The target is a DUF1877 domain-containing protein from Actinokineospora, and the sequence used here may be only one domain of it. The site is largely made of loops, bordered by helices and strands, and mixes exposed backbone with hydrophobic and acidic side chains.

Target sequence: MGMIGHYVRLPAPDVDRARSDRGWVLGLFHDPAYADRVLDTDKAWHGVQFLLERSGAPVDPVFGGAELAGPPGTAPEEAVLEFPPTRVAAIAAHLSATPFDLLAAHFDPAELTGAGVYPMIWEDPEEDLAYLGGAYRGLVELFTAAAAGGDTVLLWIS

Starting design, a 66-residue minibinder: SKFEKIFKQAEGLSEEEKKAYKFLGDLLENNPDKSAEKREEEFKKNPSEDFQYYYRKLFTEYRIYQ

The predicted pose of the binder on its target:
């Protein structure tokens, strides 16, 4: 069972709908009107977060959001996290100033495995770093585009 | 509890991190079927961003190991 990190950048008019209709939010990954607003990080979100944390990053593009306000009874494991525009701008500034090579310097397979970093298969450093680097590039692009547009970013891990 | 042993407190944890750790452990051990309701109640009582940040991190890590 995979735990995939889904990101969407939303312009301000869309955020109220996201708060009232979670089914609509979850469907955005397949909506052609939002094709340039979504990012699928696959399972890489955890490794990227770990490297950012080890590097001393002052932002957290995974756990640094707040729960999106929504209808009562939403299960915690289905929570959507919201990064409002001010937090998006702070994340974008840090990510755009931090080349992946600086994060890669913290990559240690034994340490990632020992810390339980998902998906817990850290056997080939060259392939693993390429995998994490691709997701990191996607996050930089998503957050910088979101910051430029004054967008909110939503994240759910499922 | 089992979850408290697995997520054993480390030196240097903030008070908010300790609260989140204990709350999650108690929730999973005593009220697993009502976790959404109990979480909503606790977040209303404790609006601290640090508490909620640590709760999300710990809960996500718990989900990984299920």
């Amino acid at each position: 069972m995979g735990m995939i990190g889904h990101y969407v950048r939303l312009p301000a008019p869309d955020v109220d709908r996201a708060r009232s209709d979670r089914g609509w939010v979850l469907g955005l990954f397949h909506d052609p009107a939002y094709a340039d607003r979504v990012l699928d990080t696959d399972k890489a979100w955890h490794g990227v977060q770990f490297l950012l944390e080890r590097s001393g990053a002052p932002v957290d593009p995974v756990f640094g959001g707040a729960e999106l306000a929504g209808p009562p009874g939403t299960a915690p494991e289905e929570a959507v996290l919201e990064f409002p525009p001010t937090r998006v701008a702070a994340i974008a500034a840090h990510l755009s100033a931090t080349p992946f090579d600086l994060l890669a310097a913290h990559f240690d397979p034994a340490e990632l495995t020992g810390a339980g970093v998902y998906p817990m298969i850290w056997e080939d450093p060259e392939e693993d770093l390429a995998y994490l680097g691709g997701a990191y590039r996607g996050l930089v692009e998503l957050f910088t585009a979101a910051a430029a547009g004054g967008d909110t970013v939503l994240l759910w891990i499922s | 509890s089992k979850f408290e042993k697995i997520f054993k407190q480390a030196e240097g944890l903030s008070e908010e991190e300790k609260k989140a750790y204990k709350f999650l452990g108690d929730l999973l051990e005593n009220n697993p079927d009502k976790s959404a309701e109990k979480r909503e109640e606790e977040f209303k009582k404790n609006p601290s961003e640090d508490f909620q940040y640590y709760y999300r991190k710990l809960f996500t890590e718990y989900r990984i190991y299920q």

All structures and binding outcomes here come from computation, not measurement. Each candidate adds swaps to the working design, the best binder so far, and is compared with it. Swaps always refer to the binder.

## Candidate 1

E49A + R63Q removes charges from helix 4. The starting design has no reliable pose, so the old residues have no assignable contacts. This variant of the binder is predicted to lose affinity. Its placement is equally uncertain, leaving no structural explanation.

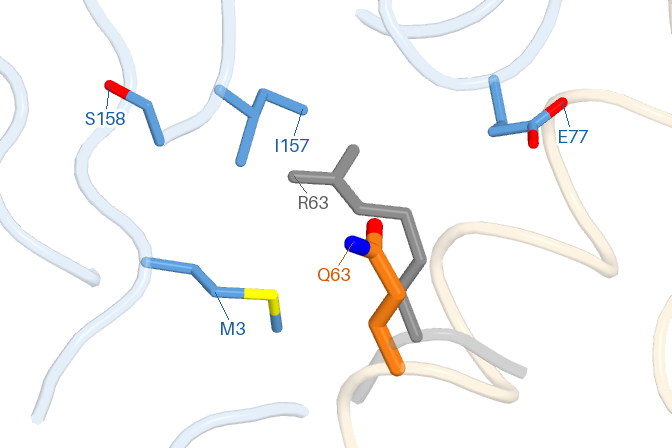
R63Q near target Met3, Glu77, Ile157 and Ser158, with the old side chain gray, the new one orange and target residues blue. The close-ups each come from a single predicted structure, whose polar contacts are dashed; only those that persist from model to model count as bonds in the text.

## Candidate 2

R39Q + F43H + K57S puts neutral polar residues into helices 3 and 4, again with no known contacts to replace. With these swaps, the binder is expected to bind less tightly. It still finds no settled position.

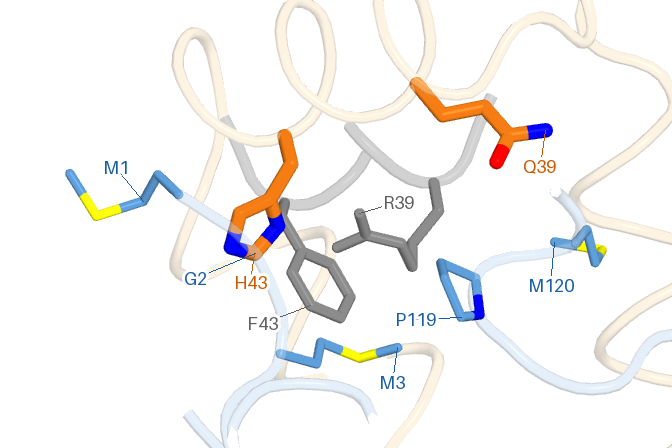
R39Q and F43H near target Met1, Gly2, Met3, Pro119 and Met120, with the old binder laid onto the new pose.

## Candidate 3

R56N + Y65I replaces a long cation and an aromatic ring in helix 4, neither with an established partner. For this variant, the predicted affinity declines. The pose remains unresolved.

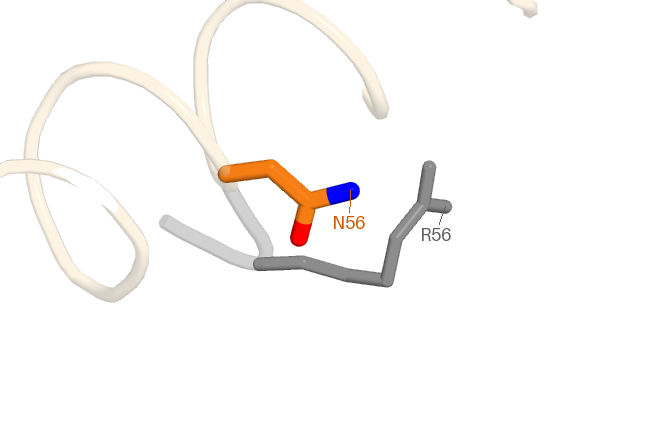
R56N, with the old binder laid onto the new pose and no target residue close enough to draw.

## Candidate 4

E40Q + Y53H + K57L neutralizes charges in helices 3 and 4 and shrinks a ring, all at positions with unknown contacts. The variant loses affinity in the prediction. No dependable pose emerges, and the starting sequence remains the working design.

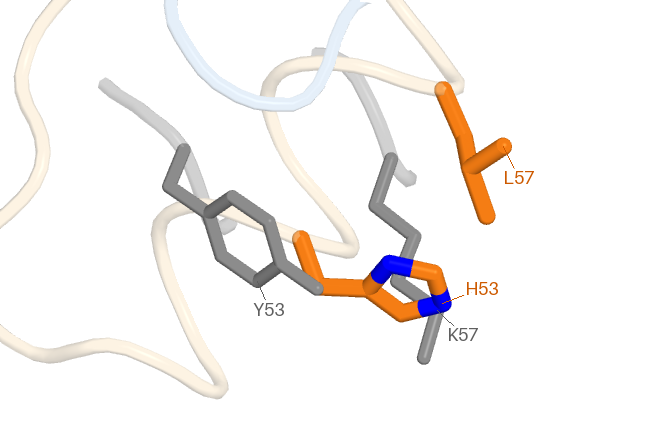
Y53H and K57L, with the old binder laid onto the new pose and no target residue within drawing range.

## Candidate 5

F59L + E61Q trades a ring for a branched chain and an acid for an amide in helix 4, where contacts are still undefined. With this pair, the binder is expected to bind far more tightly, and it becomes the working design.

A credible pose appears. The binder's Leu59 rests against target Pro76, and its Gln61 hydrogen bonds to the backbone of target Gly116. Leucine suits proline's nonpolar ring, and an amide can donate a hydrogen bond where glutamate cannot. Either swap could account for the gain.

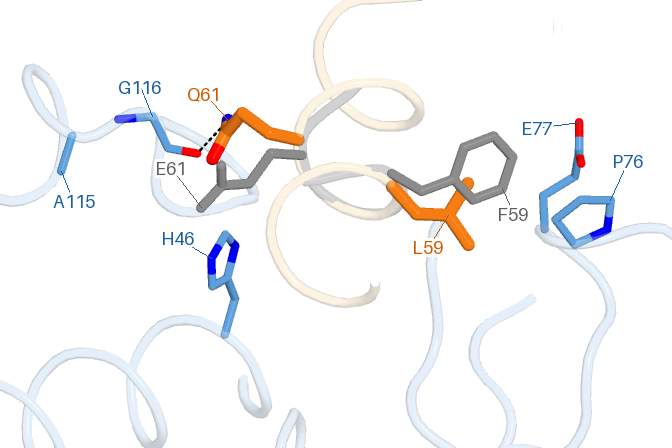
F59L and E61Q among target His46, Pro76, Glu77, Ala115 and Gly116.

## Candidate 6

K5F + R39I makes helices 1 and 3 more hydrophobic. The binder's Lys5 has no steady partner, while its Arg39 forms a salt bridge with target Glu67, lies against Pro76 and hydrogen bonds to the Thr74 backbone. For this variant, the computed affinity declines sharply.

Neither new side chain holds a contact. The binder's Phe43 and Arg56 also lose their packing on target Glu67 and Phe63, respectively, although its Tyr53 reaches target Gly64. Giving up the arginine's interactions without replacement is a plausible cost.

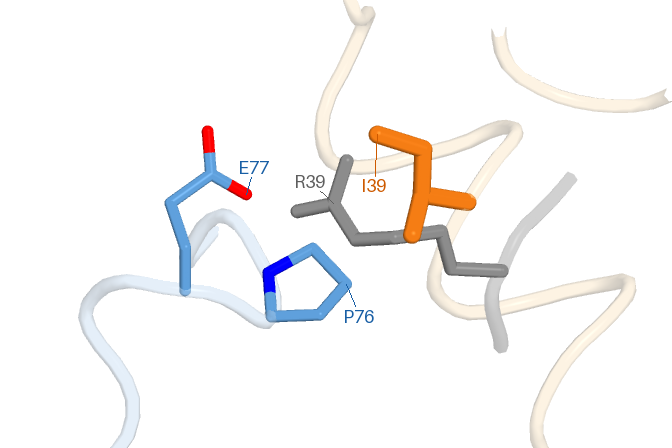
R39I near target Pro76 and Glu77, with the old binder laid onto the new pose.

## Candidate 7

R39I + L59Y + Y65N replaces the same arginine, along with helix 4 residues that pack against target Pro76 (Leu59) and Met120 (Tyr65). This variant is predicted to lose affinity.

The binder's Ile39 keeps only Pro76, and its Asn65 merely grazes Met120. Its Tyr59 covers Pro76 and hydrogen bonds to target Glu77, which apparently fails to offset the losses.

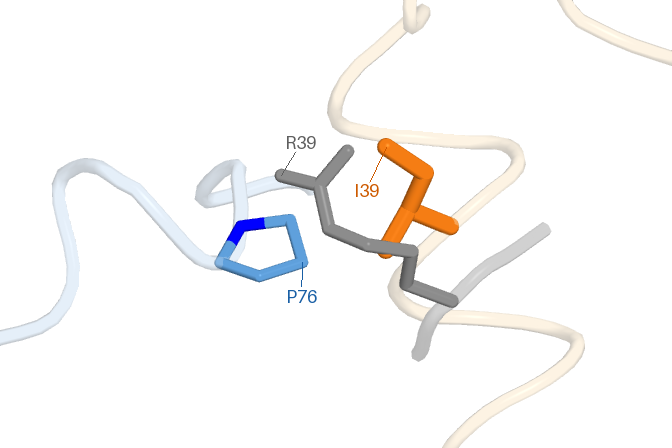
R39I beside target Pro76, with the old binder laid onto the new pose.

## Candidate 8

K34Y + R63K changes a helix 3 lysine with no steady contact and a helix 4 arginine that lies against target Met3, Glu77 and Ile157, hydrogen bonding to the backbones of Glu77 and Ile157. With these swaps, the binder is expected to bind much less tightly.

The pose becomes unreliable. Lysine keeps the charge but lacks arginine's broad, flat hydrogen-bonding group, so charge alone may be insufficient here. K34Y could also contribute.

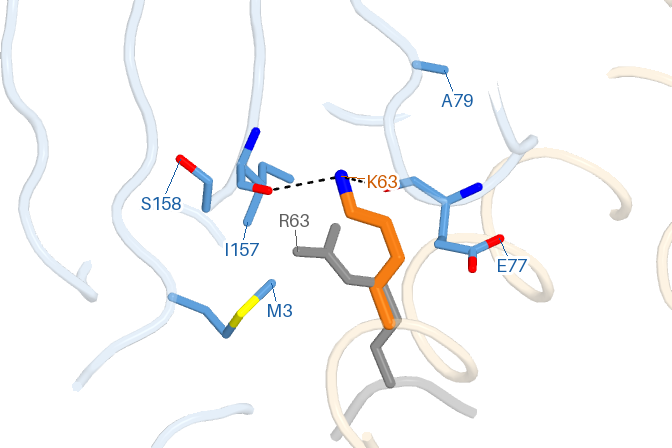
R63K among target Met3, Glu77, Ala79, Ile157 and Ser158.

## Candidate 9

A36M + R39K enlarges a helix 3 alanine that brushes target Pro71, Gly73 and Thr74, and shortens the cation paired with target Glu67. For this variant, the modelled affinity declines.

Neither replacement engages the target consistently. Retaining a positive charge does not preserve the salt bridge here, perhaps because lysine has less reach.

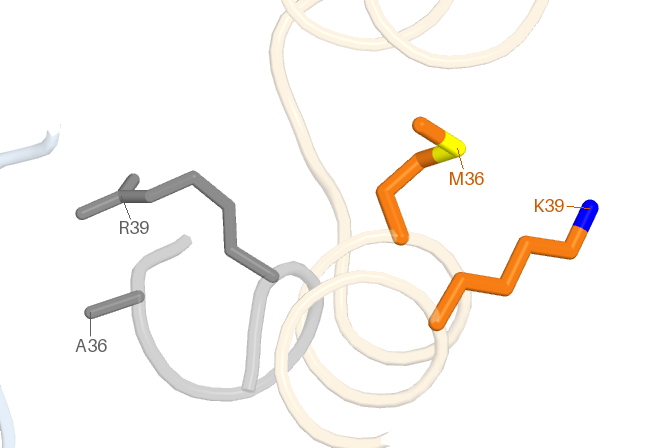
R39K and A36M, with the old binder laid onto the new pose and no target residue near enough to show.

## Candidate 10

R39Q + Y53S + Y55F removes the Glu67 salt bridge and alters tyrosines in helix 4. The binder's Tyr53 hydrogen bonds to target Asp60 and packs against Phe63, while its Tyr55 only skims Pro76. The variant is predicted to lose a great deal of affinity.

No reliable pose survives. Serine retains a hydroxyl but lacks the ring that positions it and covers Phe63, a likely problem alongside the lost arginine.

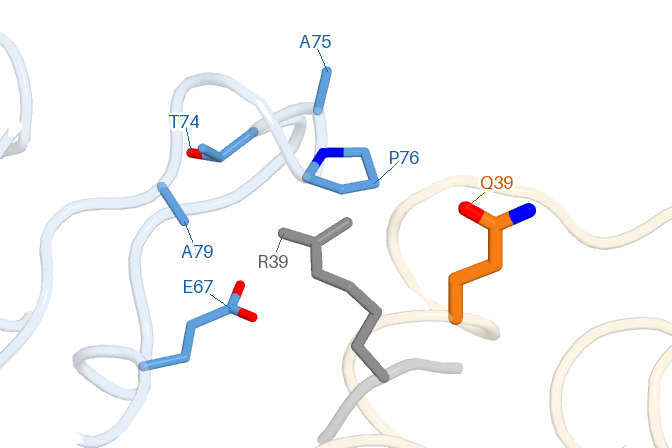
R39Q near target Glu67, Thr74, Ala75, Pro76 and Ala79, with the variant laid onto the earlier design's pose.

## Candidate 11

K5F + R39I + E42Y repeats the swaps of candidate 6 and adds a tyrosine in helix 3. Of the old residues, only Arg39 has steady contacts, at target Glu67, Thr74 and Pro76. With this combination, the binder is expected to bind more tightly, and it becomes the working design.

The pose shifts. The binder's Phe5 now packs against target Ala115, Ile39 against Gly73 and Tyr53 against Gly64, while Phe43 moves from Glu67 to Pro72. Only E42Y separates this candidate from candidate 6, so it makes the difference in this background. Yet Tyr42 has no steady target contact, and its effect is presumably indirect.

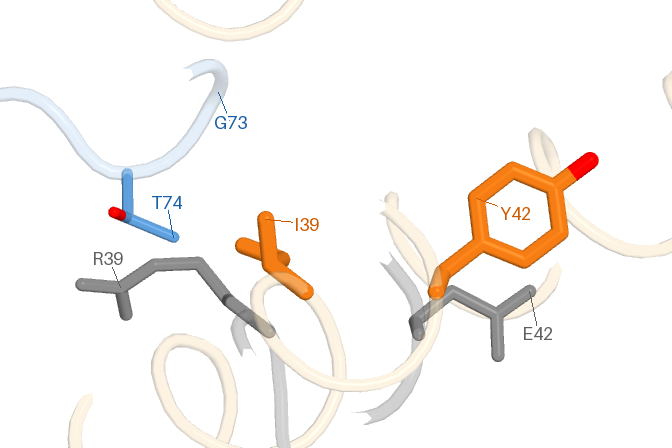
R39I and E42Y near target Gly73 and Thr74, with the old binder laid onto the new pose.

## Candidate 12

E40Y + K57L replaces a helix 3 glutamate resting on target Thr74 and a helix 4 lysine that forms a salt bridge with target Glu53 while lying across Phe63. For this variant, the predicted affinity declines steeply.

The binder no longer has a dependable placement. Leucine could supply packing but cannot pair with Glu53, and the bulky tyrosine may also disturb the loop contact.

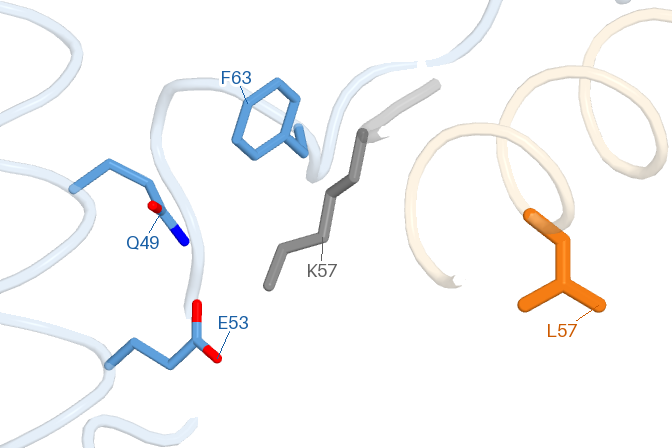
K57L near target Gln49, Glu53 and Phe63, with the variant laid onto the earlier design's pose.

## Candidate 13

F5K + S35A + Y65Q removes the rings touching target Ala115 and Met120 and trims a helix 3 serine with no steady partner. This variant loses affinity in the model.

The binder's Lys5 hydrogen bonds to the backbone of target Gly114, but Ala35 and Gln65 hold no contacts, and Gln61 stops packing against target Gly116. The new bond seems too little to replace the aromatic packing.

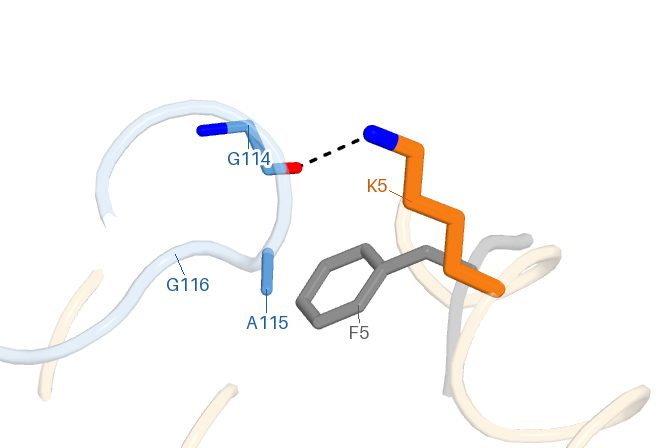
F5K beside target Gly114, Ala115 and Gly116.

## Candidate 14

I39K + L59Y + Q61Y changes the residues that pack against target Gly73 (Ile39), graze it (Leu59) and bond to the Gly116 backbone (Gln61). With these swaps, the binder is expected to bind less tightly.

Each replacement finds a target partner: Lys39 forms a salt bridge with Glu67, Tyr59 hydrogen bonds to Glu77, and Tyr61 to His46. However, the Gly116 bond disappears, as does packing on target Ala115 and Pro72. Those contacts may be worth more than the new ones.

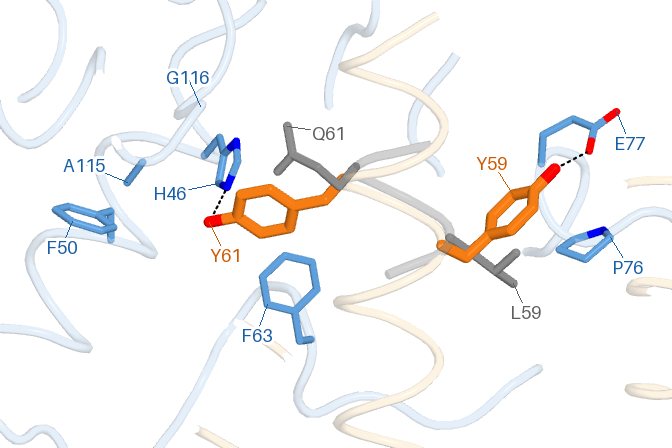
Q61Y and L59Y among target His46, Phe50, Phe63, Pro76, Glu77, Ala115 and Gly116.

## Candidate 15

E40N + R63I + Y65M replaces the glutamate on target Thr74, the arginine that touches Met3 and Glu77 and bonds to the Ile157 backbone, and the tyrosine on Met120. For this variant, the computed affinity falls a long way.

The binder's Ile63 packs against target Glu77 and Ile157 but cannot make the hydrogen bond. Its Asn40 hardly reaches target Pro72, and Met65 has no steady partner. The pose moves, gaining contacts at target Gly65 and Pro76 while losing the Gly116 bond and packing at Gly64, which suggests that the old residues help fix its orientation.

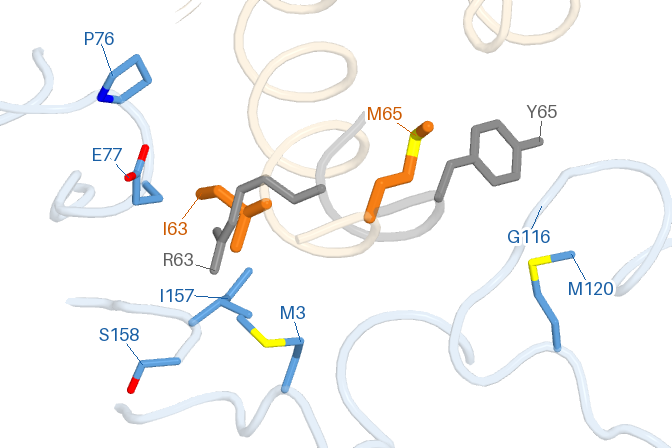
R63I and Y65M among target Met3, Pro76, Glu77, Gly116, Met120, Ile157 and Ser158.

## Candidate 16

I6V + L59Y shortens a helix 1 residue with no steady contact and enlarges the leucine grazing target Gly73. This variant is predicted to gain affinity and becomes the working design.

The binder's Tyr59 packs against target Ala75 and hydrogen bonds to its backbone. Val6 makes no steady contact, but nearby Gln9 gains a hydrogen bond to target Glu53. Tyrosine's reach and hydroxyl plausibly suit this loop, although the swaps are not separated. In candidates 7 and 14, L59Y meets Glu77 instead and accompanies swaps that remove other contacts, so its value may depend on context.

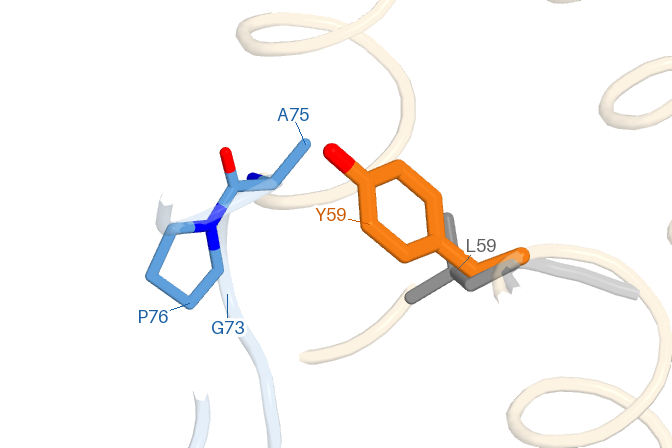
L59Y beside target Gly73, Ala75 and Pro76.

## What the target wants

Candidate 16 is the best design overall, carrying K5F + I6V + R39I + E42Y + F59Y + E61Q. Its modelled interface is confident, and it is predicted to bind far more tightly than the starting design.

Final sequence: SKFEFVFKQAEGLSEEEKKAYKFLGDLLENNPDKSAEKIEEYFKKNPSEDFQYYYRKLYTQYRIYQ

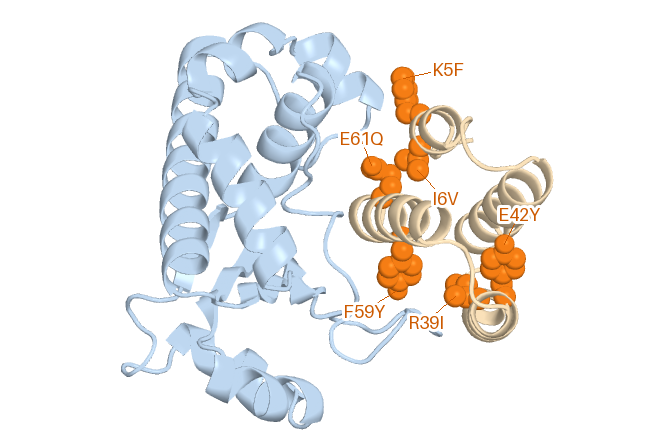
The final complex, with the target pale blue, the binder pale orange and side chains that differ from the start shown as orange spheres.

The predictions favor an interface carried by helix 4. Around target Phe63, they favor binder Tyr53 bonding to Asp60, Arg56 bonding to the Phe63 and Gly65 backbones, and Lys57 pairing with Glu53, with Thr60 packed against Trp45 and Phe63. Exposed target backbone suits hydrogen-bonding side chains: tyrosine at binder position 59 for Ala75, glutamine at 61 for Gly116 and arginine at 63 for Ile157. Binder Ile64 and Tyr65 provide nonpolar cover for target Met120, with Ile64 also meeting Met3 and Tyr118.

At the edges, the predictions favor hydrophobic binder residues at 5, 39 and 43, against target Ala115, Gly73 and Pro72, with Tyr42 retained despite its lack of contact. They disfavor replacing Tyr53, Lys57, Arg63 or Tyr65, adding bulk at 61, and removing Arg39 without the accompanying E42Y. Because every candidate combines swaps, most of these individual preferences remain inferences.